GxxExxY protein minibinder: mutation log

Target: GxxExxY protein from an unclassified Pedobacter, sequence as modelled: MVLINIEMKIHRHLGKNLNAGLYKHAFEAELSDKAISFVANKQYDVNYNGVILNYKFHVDFLVEDDVLVIVKSSRQTLDAIETSVYQKLVTPKPKTVLIINFYEDLLQFKKIIIND
Starting design, a 76-residue minibinder: MSEREKRERLRELFGRVFKFVVREREVNGRRVTEILQKPSDLALLREWNRLIDDDPSLDELFVELAREFEERIDRQ

In silico complex, binder last:
């Protein structure tokens, strides 16, 4: 919930429905200020029937090797965003996925916890 | 308004502003817990934001209350 609170702070300060890149840069700044480790633009291989395709999956952030974070600012529903992410993820790591949308007056989020 | 009074109001507002929905599913043979947020009353959201703007140190209260919510889910 710390990451969601950081995103809520960003949303409160910048307002809704701006370019997603702005929110991503603000998120990087907040993570750095709090000394929280992350990888921006995390790439994943796609394995199709034992073959690693010549195609890479990109996710906006991997935070502390545990939480994937996807940042949007669009009218797209969180369910539509989730569907596109799940269809493309082939491994169970990380165990948490966080989808954030800055489009609305109330920050919209979905937290997905993979229970083994 | 005192810090204690602000904290008490924020605790009262939390469940009314942040309406969490919990869903359990199976995805690719794995159990998944989803936590998402329903639409909220914008007037209550604005009151939350005003109280935090008034005393930014209270920003941590969201994390505390949200963790308490998650802990209750885990006990079920």
């Amino acid at each position: 919930m710390v990451l969601i609170n950081i995103e809520m702070k960003i949303h409160r300060h910048l307002g809704k429905n701006l370019n997603a890149g702005l929110y991503k840069h603000a998120f990087e700044a907040e993570l750095s200020d709090k000394a929280i480790s992350f990888v921006a633009n995390k790439q994943y291989d796609v394995n199709y029937n034992g073959v690693i395709l010549n195609y890479k999956f990109h996710v906006d952030f991997l935070v502390e090797d545990d939480v994937l974070v996807i940042v949007k600012s669009s009218r797209q529903t969180l369910d539509a965003i989730e569907t596109s992410v799940y269809q493309k993820l082939v491994t169970p790591k990380p165990k948490t996925v966080l989808i954030i949308n800055f489009y609305e007056d109330l920050l919209q989020f979905k937290k997905i916890i993979i229970n083994d | 308004m005192s810090e204690r009074e602000k904290r008490e109001r924020l605790r009262e507002l939390f469940g009314r502003v942040f309406k969490f929905v919990v869903r359990e599913r199976e995805v690719n043979g794995r159990r998944v817990t989803e936590i998402l947020q329903k639409p909220s009353d914008l007037a209550l959201l604005r009151e939350w934001n005003r109280l935090i703007d008034d005393d930014p140190s209270l920003d941590e209260l969201f994390v505390e209350l949200a963790r308490e919510f998650e802990e209750r889910i885990d006990r079920q």
All structures here are computer models, and the binding effects were predicted by scoring those modelled interfaces; nothing was measured.

1. Mutant 1 carried phenylalanine 18 to valine, valine 27 to threonine and arginine 67 to lysine, and computed binding went down sharply against the starting design, the first incumbent. In the incumbent, Phe18, in a binder loop, lay against target Met8 and Leu106, and Val27, on the first strand, touched target Tyr86. Arg67, on the third helix, was only marginally near target Val2. The model found no dependable placement for the mutant, so its new contacts can't be read. Valine is smaller than phenylalanine and may fill the Met8 and Leu106 patch less well, but the three mutations were not separated. The starting design stayed the incumbent.

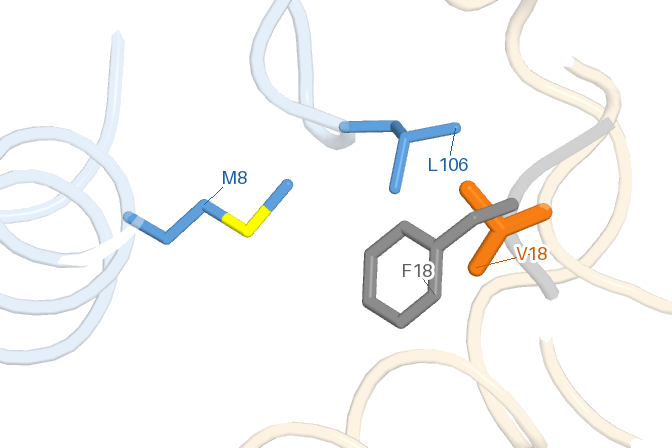
Close-up of phenylalanine 18 to valine, with the old side chain gray, the new one orange, and target Met8 and Leu106 blue. These views use one predicted model apiece and draw its polar contacts as dashes; some don't hold up in repeat predictions, and the text doesn't count them.

2. Glutamine 37 to proline was paired with valine 63 to leucine, and the mutant was far inferior by the score. Gln37, on the second strand, had touched target Leu106 and Phe109, while its side chain hydrogen-bonded to the backbone of target Leu107. Pro37 kept only the Phe109 contact. On the third helix, Leu63 held on to Val63's target partners, Val2 and Asn5, and added Met1. The likelier problem is proline, which has no polar side chain to replace glutamine's hydrogen bond, though leucine's share is unknown. The incumbent was unchanged.

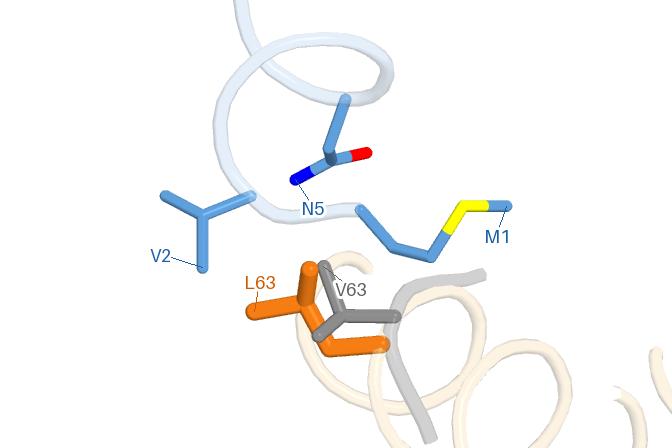
Close-up of valine 63 to leucine, with target Met1, Val2 and Asn5.

3. The next mutant, isoleucine 35 to glutamate with phenylalanine 62 to methionine, was expected to reduce affinity by a large margin. Ile35, mid-way along the second strand, paired backbone to backbone with target Lys111. Phe62, on the third helix, rested on target Ile4, Asn5 and Met8. Again no reliable pose emerged, so neither new side chain can be assigned contacts. Swapping a greasy isoleucine for a charged glutamate may have disturbed the strand, but the loss of the aromatic ring at 62 could equally have contributed. The starting design was kept.

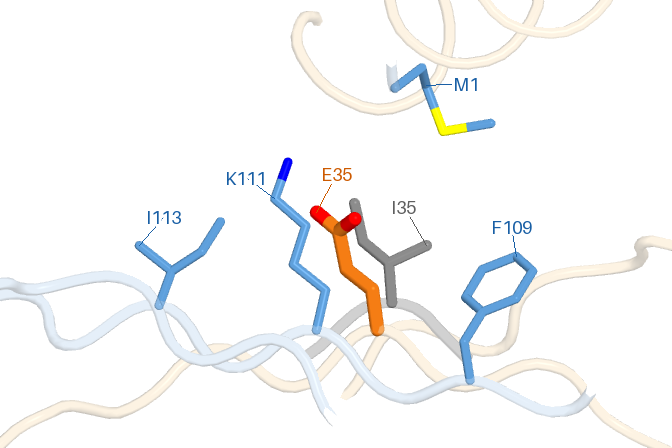
Close-up of isoleucine 35 to glutamate, with target Met1, Phe109, Lys111 and Ile113.

4. With leucine 36 to glutamine and arginine 67 to glutamate, computed binding went up, and this mutant became the incumbent. Leu36, on the second strand, had only lain against target Lys110. Gln36 kept that contact, hydrogen-bonded to Lys110 and also reached target Leu78. On the third helix, Glu67 now touched target Met1. Nearby, the binder's Glu34 gained a salt bridge with Lys110, and Gln37 exchanged its side-chain hydrogen bond to Leu107 for backbone pairing with target Phe109. A polar side chain plausibly suits a lysine better than leucine does, though the two mutations can't be credited separately.

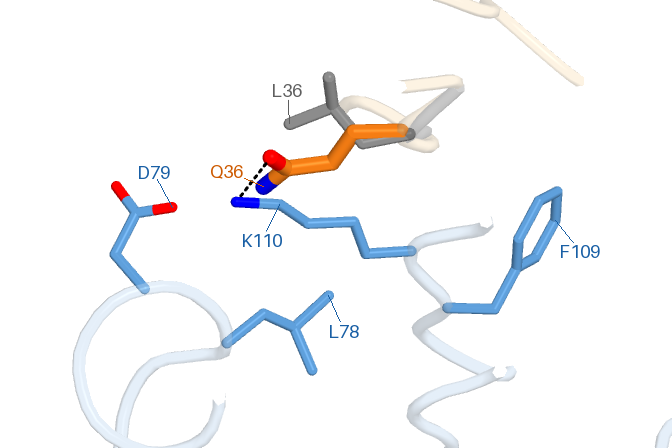
Close-up of leucine 36 to glutamine, with target Leu78, Asp79, Phe109 and Lys110.

5. Two tyrosines came in together, glutamine 37 to tyrosine and phenylalanine 62 to tyrosine, and the mutant was inferior by the score. Tyr37 kept the backbone pairing and contact with target Phe109 but exchanged Leu106 for Leu107. Tyr62 touched the same target residues as Phe62 had: Ile4, Asn5 and Met8. Elsewhere, Phe18 left Leu106 while the binder's Pro39 and Leu42 reached it, and Gln36 lost its hydrogen bond to Lys110. With gains and losses so mixed, the contacts don't clearly explain the drop. The incumbent from mutant 4 remained.

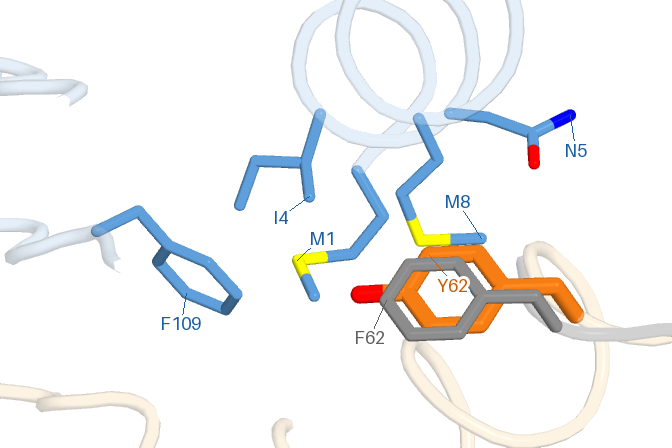
Close-up of phenylalanine 62 to tyrosine, with target Met1, Ile4, Asn5, Met8 and Phe109.

6. Glutamine 36 to asparagine, made with glutamate 70 to tyrosine, was expected to reduce affinity. Asn36, one carbon shorter than glutamine, still lay against target Lys110 but lost the hydrogen bond to it and the contact with Leu78. Glu70, on the third helix, had touched target Met1 and formed a salt bridge with target Lys111; Tyr70 made no lasting contact with the target. Gln37 also lost its backbone pairing with Phe109. Removing the negative charge opposite Lys111 is a plausible cost, with the shorter residue at 36 a possible second one. Mutant 4 stayed the incumbent.

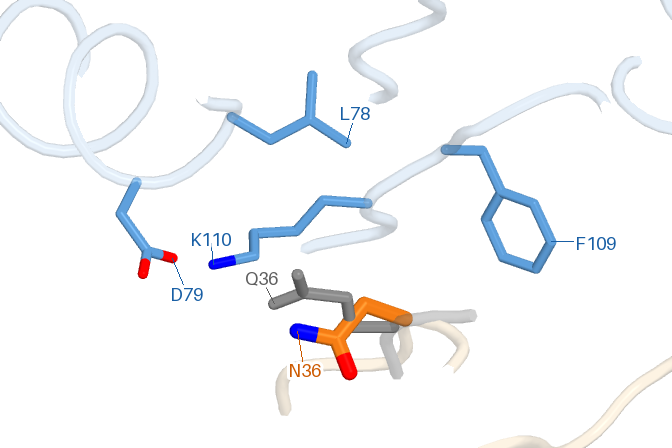
Close-up of glutamine 36 to asparagine, with target Leu78, Asp79, Phe109 and Lys110.

7. Computed binding went down for the mutant with glutamate 34 to aspartate and glutamate 70 to asparagine. Glu34, on the second strand, had bridged to target Lys110 despite lying near the like-charged target Glu82. The shorter Asp34 still touched Lys110, and Ile112 as well, but the salt bridge was gone and Glu82 was still close. Asn70 kept the contact with target Met1 and, being neutral, lost the salt bridge with Lys111. Weaker charge pairing with the two lysines is the likely reason, shared in unknown proportion. The incumbent did not change.

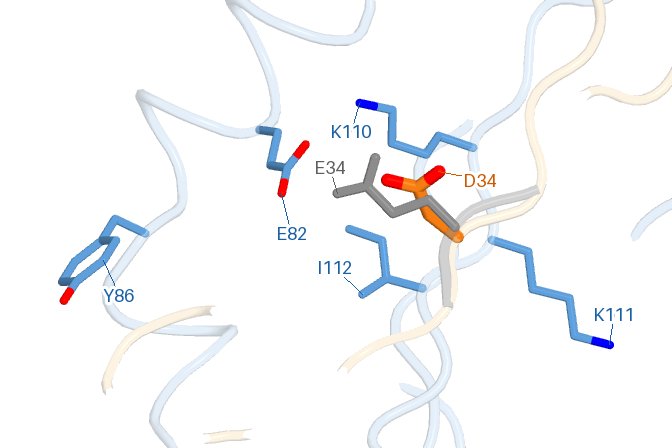
Close-up of glutamate 34 to aspartate, with target Glu82, Tyr86, Lys110, Lys111 and Ile112.

8. Valine 32 to alanine and glutamate 60 to proline gave a mutant superior by the score, which replaced the incumbent. Ala32, on the second strand, kept valine's contact with target Ile114 despite its smaller side chain. Position 60, on the third helix, was only marginally near target Asn5 before and after. Around them, the binder's Ile52 gained contact with target Arg12, while Gln36 lost its contact and hydrogen bond with Lys110. These contacts don't account for the improvement, and the two mutations can't be ranked against each other.

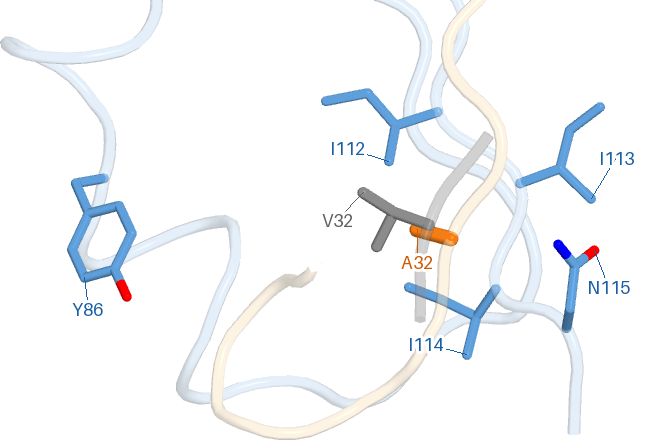
Close-up of valine 32 to alanine, with target Tyr86, Ile112, Ile113, Ile114 and Asn115.

9. This mutant combined glutamate 24 to proline, glutamine 37 to serine and valine 63 to leucine, and it was inferior by the score. Position 24, on the first strand, lost a marginal approach to target Asn115. Ser37 kept the backbone pairing with target Phe109 and added a side-chain hydrogen bond to that residue's backbone, but no longer reached Leu106. Leu63 gained target Met1 and lost Asn5. The binder's Asp59 also lost both its hydrogen bonds to Asn5, which may have cost more than serine's new bond returned. Mutant 8 remained the incumbent.

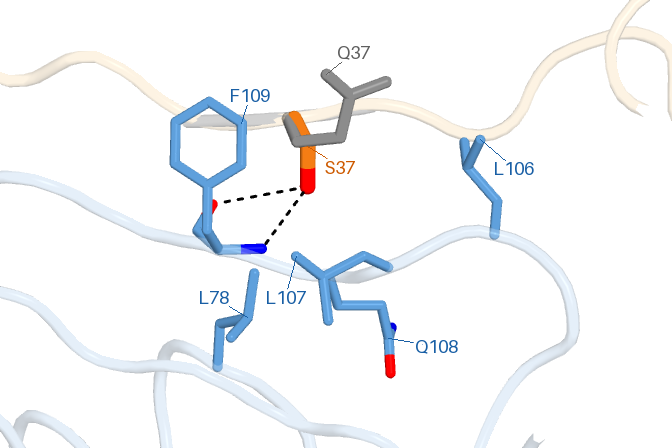
Close-up of glutamine 37 to serine, with target Leu78, Leu106, Leu107, Gln108 and Phe109.

10. Glutamine 36 to aspartate with glutamine 37 to histidine was expected to reduce affinity. Asp36 formed a salt bridge with target Lys110 but gave up Leu78. His37 hydrogen-bonded through its side chain to the backbones of target Leu107 and Phe109, and touched Gln108, yet lost backbone pairing with Phe109 and contact with Leu106. Phe18 left Leu106 too. The lost strand pairing and greasy contacts may have outweighed the new charge pair, though the mutations weren't separated. Mutant 8 was retained.

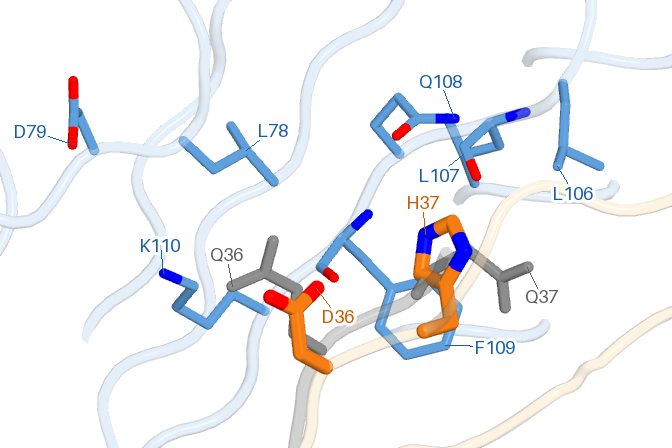
Close-up of glutamine 37 to histidine and glutamine 36 to aspartate, with target Leu78, Asp79, Leu106, Leu107, Gln108, Phe109 and Lys110.

11. Valine 17 to isoleucine, asparagine 28 to glycine and glutamine 37 to serine together sent computed binding up, and the mutant became the incumbent. Ile17, on the first helix, rested on target Leu106, which Val17 had hardly reached. Gly28, in a loop, gave up a contact with target Val90. Ser37 again paired with Phe109 through both backbone and side chain. Phe14 gained target Met8, and Gln36 regained its hydrogen bond to Lys110, while Asn49 and Ile52 left Arg12. Isoleucine's extra bulk may help cover Leu106, but no single mutation can take the credit.

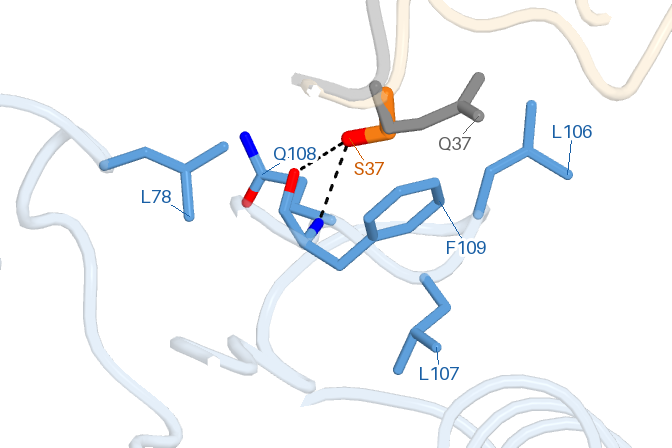
Close-up of glutamine 37 to serine, with target Leu78, Leu106, Leu107, Gln108 and Phe109.

12. Threonine 33 to isoleucine, joined by glutamine 36 to serine, made the mutant far inferior by the score. Thr33, on the second strand, had paired with the backbone of target Ile113 and hydrogen-bonded to target Asn115. Ile33 kept the pairing but, with no polar group on its side chain, lost the bond to Asn115. Ser36 kept touching Lys110 but lost its hydrogen bond and Leu78. Phe14 also left Met8, and Ile17 and Phe18 left Leu106. The lost polar contacts may have contributed, in shares that can't be told apart. Mutant 11 stayed the incumbent.

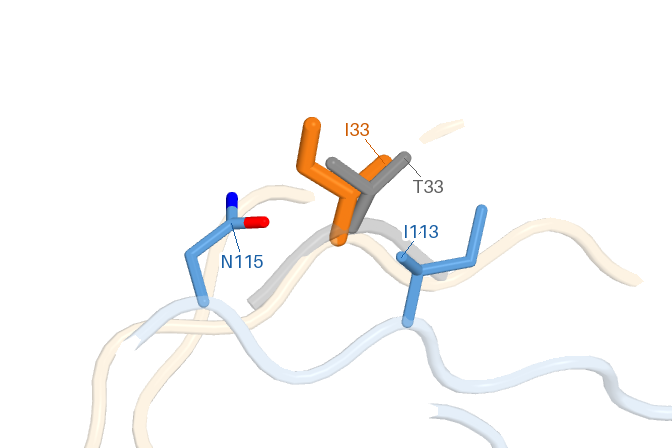
Close-up of threonine 33 to isoleucine, with target Ile113 and Asn115.

13. With glutamine 36 to tyrosine, leucine 42 to proline and glutamate 70 to aspartate, the score was about level with the incumbent's, so mutant 11 was kept. Tyr36 still touched target Lys110 but lost the hydrogen bond and Leu78. Pro42, on the second helix, lost leucine's contacts with target Asp105 and Leu106. Asp70 preserved glutamate's hydrogen bonds to Asn5 and to the backbones of target Leu3, Ile4 and Asn5. Keeping the acid at 70 may have helped the mutant hold level despite the other losses.

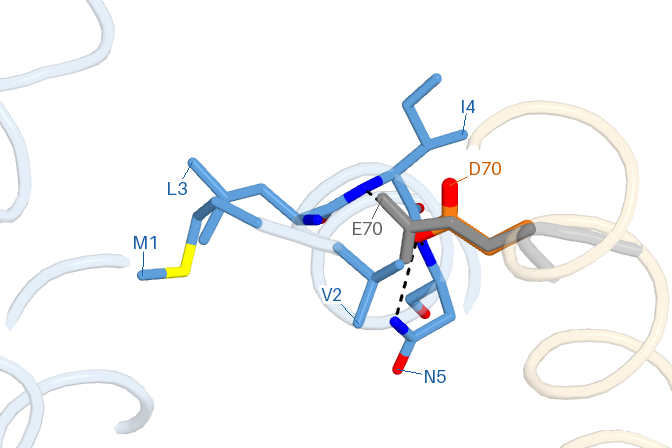
Close-up of glutamate 70 to aspartate, with target Met1, Val2, Leu3, Ile4 and Asn5.

14. Glutamine 36 to threonine plus phenylalanine 62 to glutamate left computed binding essentially unchanged, and the incumbent stood. Thr36 kept contact with target Lys110 but lost the hydrogen bond and Leu78. Phe62 had by now been resting on target Met8 and Arg12; Glu62 dropped Met8 and formed a salt bridge with Arg12. That attraction between opposite charges may have offset the lost greasy contact.

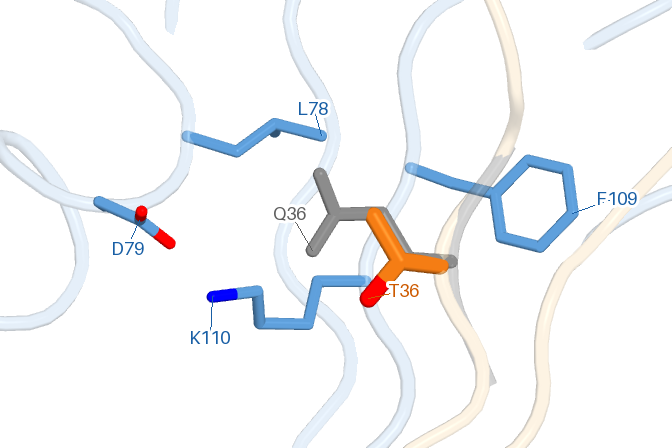
Close-up of glutamine 36 to threonine, with target Leu78, Asp79, Phe109 and Lys110.

15. Serine 2 to threonine, valine 21 to glutamate and tryptophan 48 to histidine produced a mutant that scored about the same, and it was not carried forward. Positions 2 and 21 had no steady target contact before or after. Trp48, on the second helix, had lain against target Arg12, and His48 did not. Binder residues Ile52 and Asp53 took up Arg12 instead, the latter through a salt bridge, which may have compensated for the missing tryptophan.

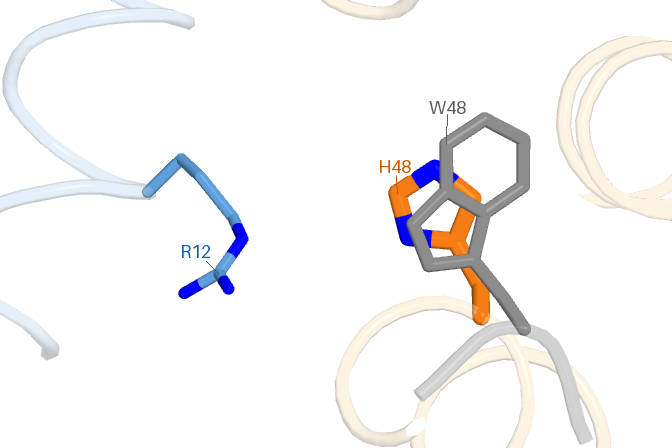
Close-up of tryptophan 48 to histidine, with target Arg12.

16. Isoleucine 17 to leucine was combined with leucine 42 to tyrosine, and computed binding went down by a large margin. Leu17 kept the contact with target Leu106. Tyr42 still touched Asp105 but lost Leu106. Further off, Phe14 left Met8, Val27 left Ile114 and Trp48 left Arg12. Since proline at 42 lost even more local contact without a clear penalty, tyrosine's bulk disturbing its neighbours is a more plausible reason than the missing contact, though leucine 17 may have contributed. Mutant 11 remained the incumbent.

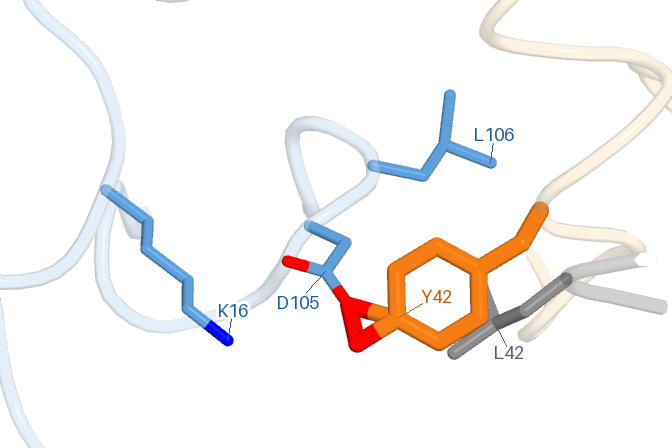
Close-up of leucine 42 to tyrosine, with target Lys16, Asp105 and Leu106.

Mutant 11 is therefore the overall best, predicted to be far superior to the starting design: MSEREKRERLRELFGRIFKFVVREREVGGRRATEIQSKPSDLALLREWNRLIDDDPSLDPLFVELAEEFEERIDRQ

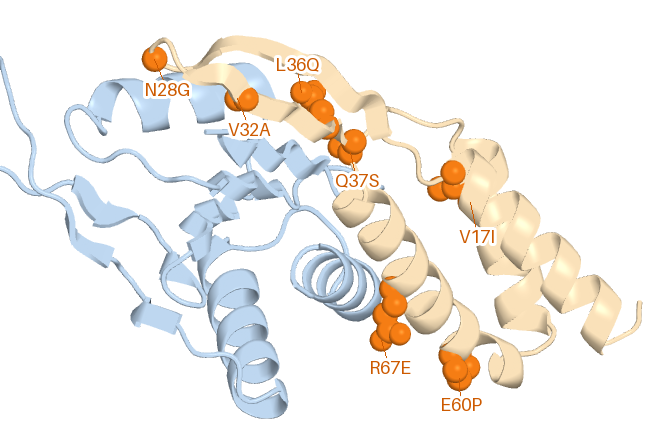
The whole final complex, target pale blue and binder pale orange, with the side chains that differ from the start as orange spheres.

What this target wants from a binder

The predictions favor a second strand that pairs with the target's strand from Phe109 to Asn115. Thr33 is best kept for its added bond to Asn115, and Ile35 is best left greasy; replacing either came with a large predicted loss, though never alone. At 37, serine appeared in both a losing and a winning mutant, so its value depends on its company, while proline is best avoided.

Target Lys110 and Lys111 favor acidic or polar partners. Glu34 looks better than the shorter aspartate. At 70 an acid seems to matter: aspartate held level, whereas tyrosine and asparagine came with losses. Glutamine suits 36, but tyrosine and threonine also appeared in level mutants, so its hydrogen bond to Lys110 is helpful rather than proven essential.

Target Met8 and Leu106 favor greasy cover from Phe14, Ile17, Phe18 and Leu42. Shrinking Phe18 or placing tyrosine at 42 looks risky, with the blame shared in both cases. Near target Arg12, positions 48 and 62 appear more forgiving, and an acid at 62 is tolerated. At 63, the incumbents' valine is the safer choice, since leucine appeared only in losing mutants, always with other mutations.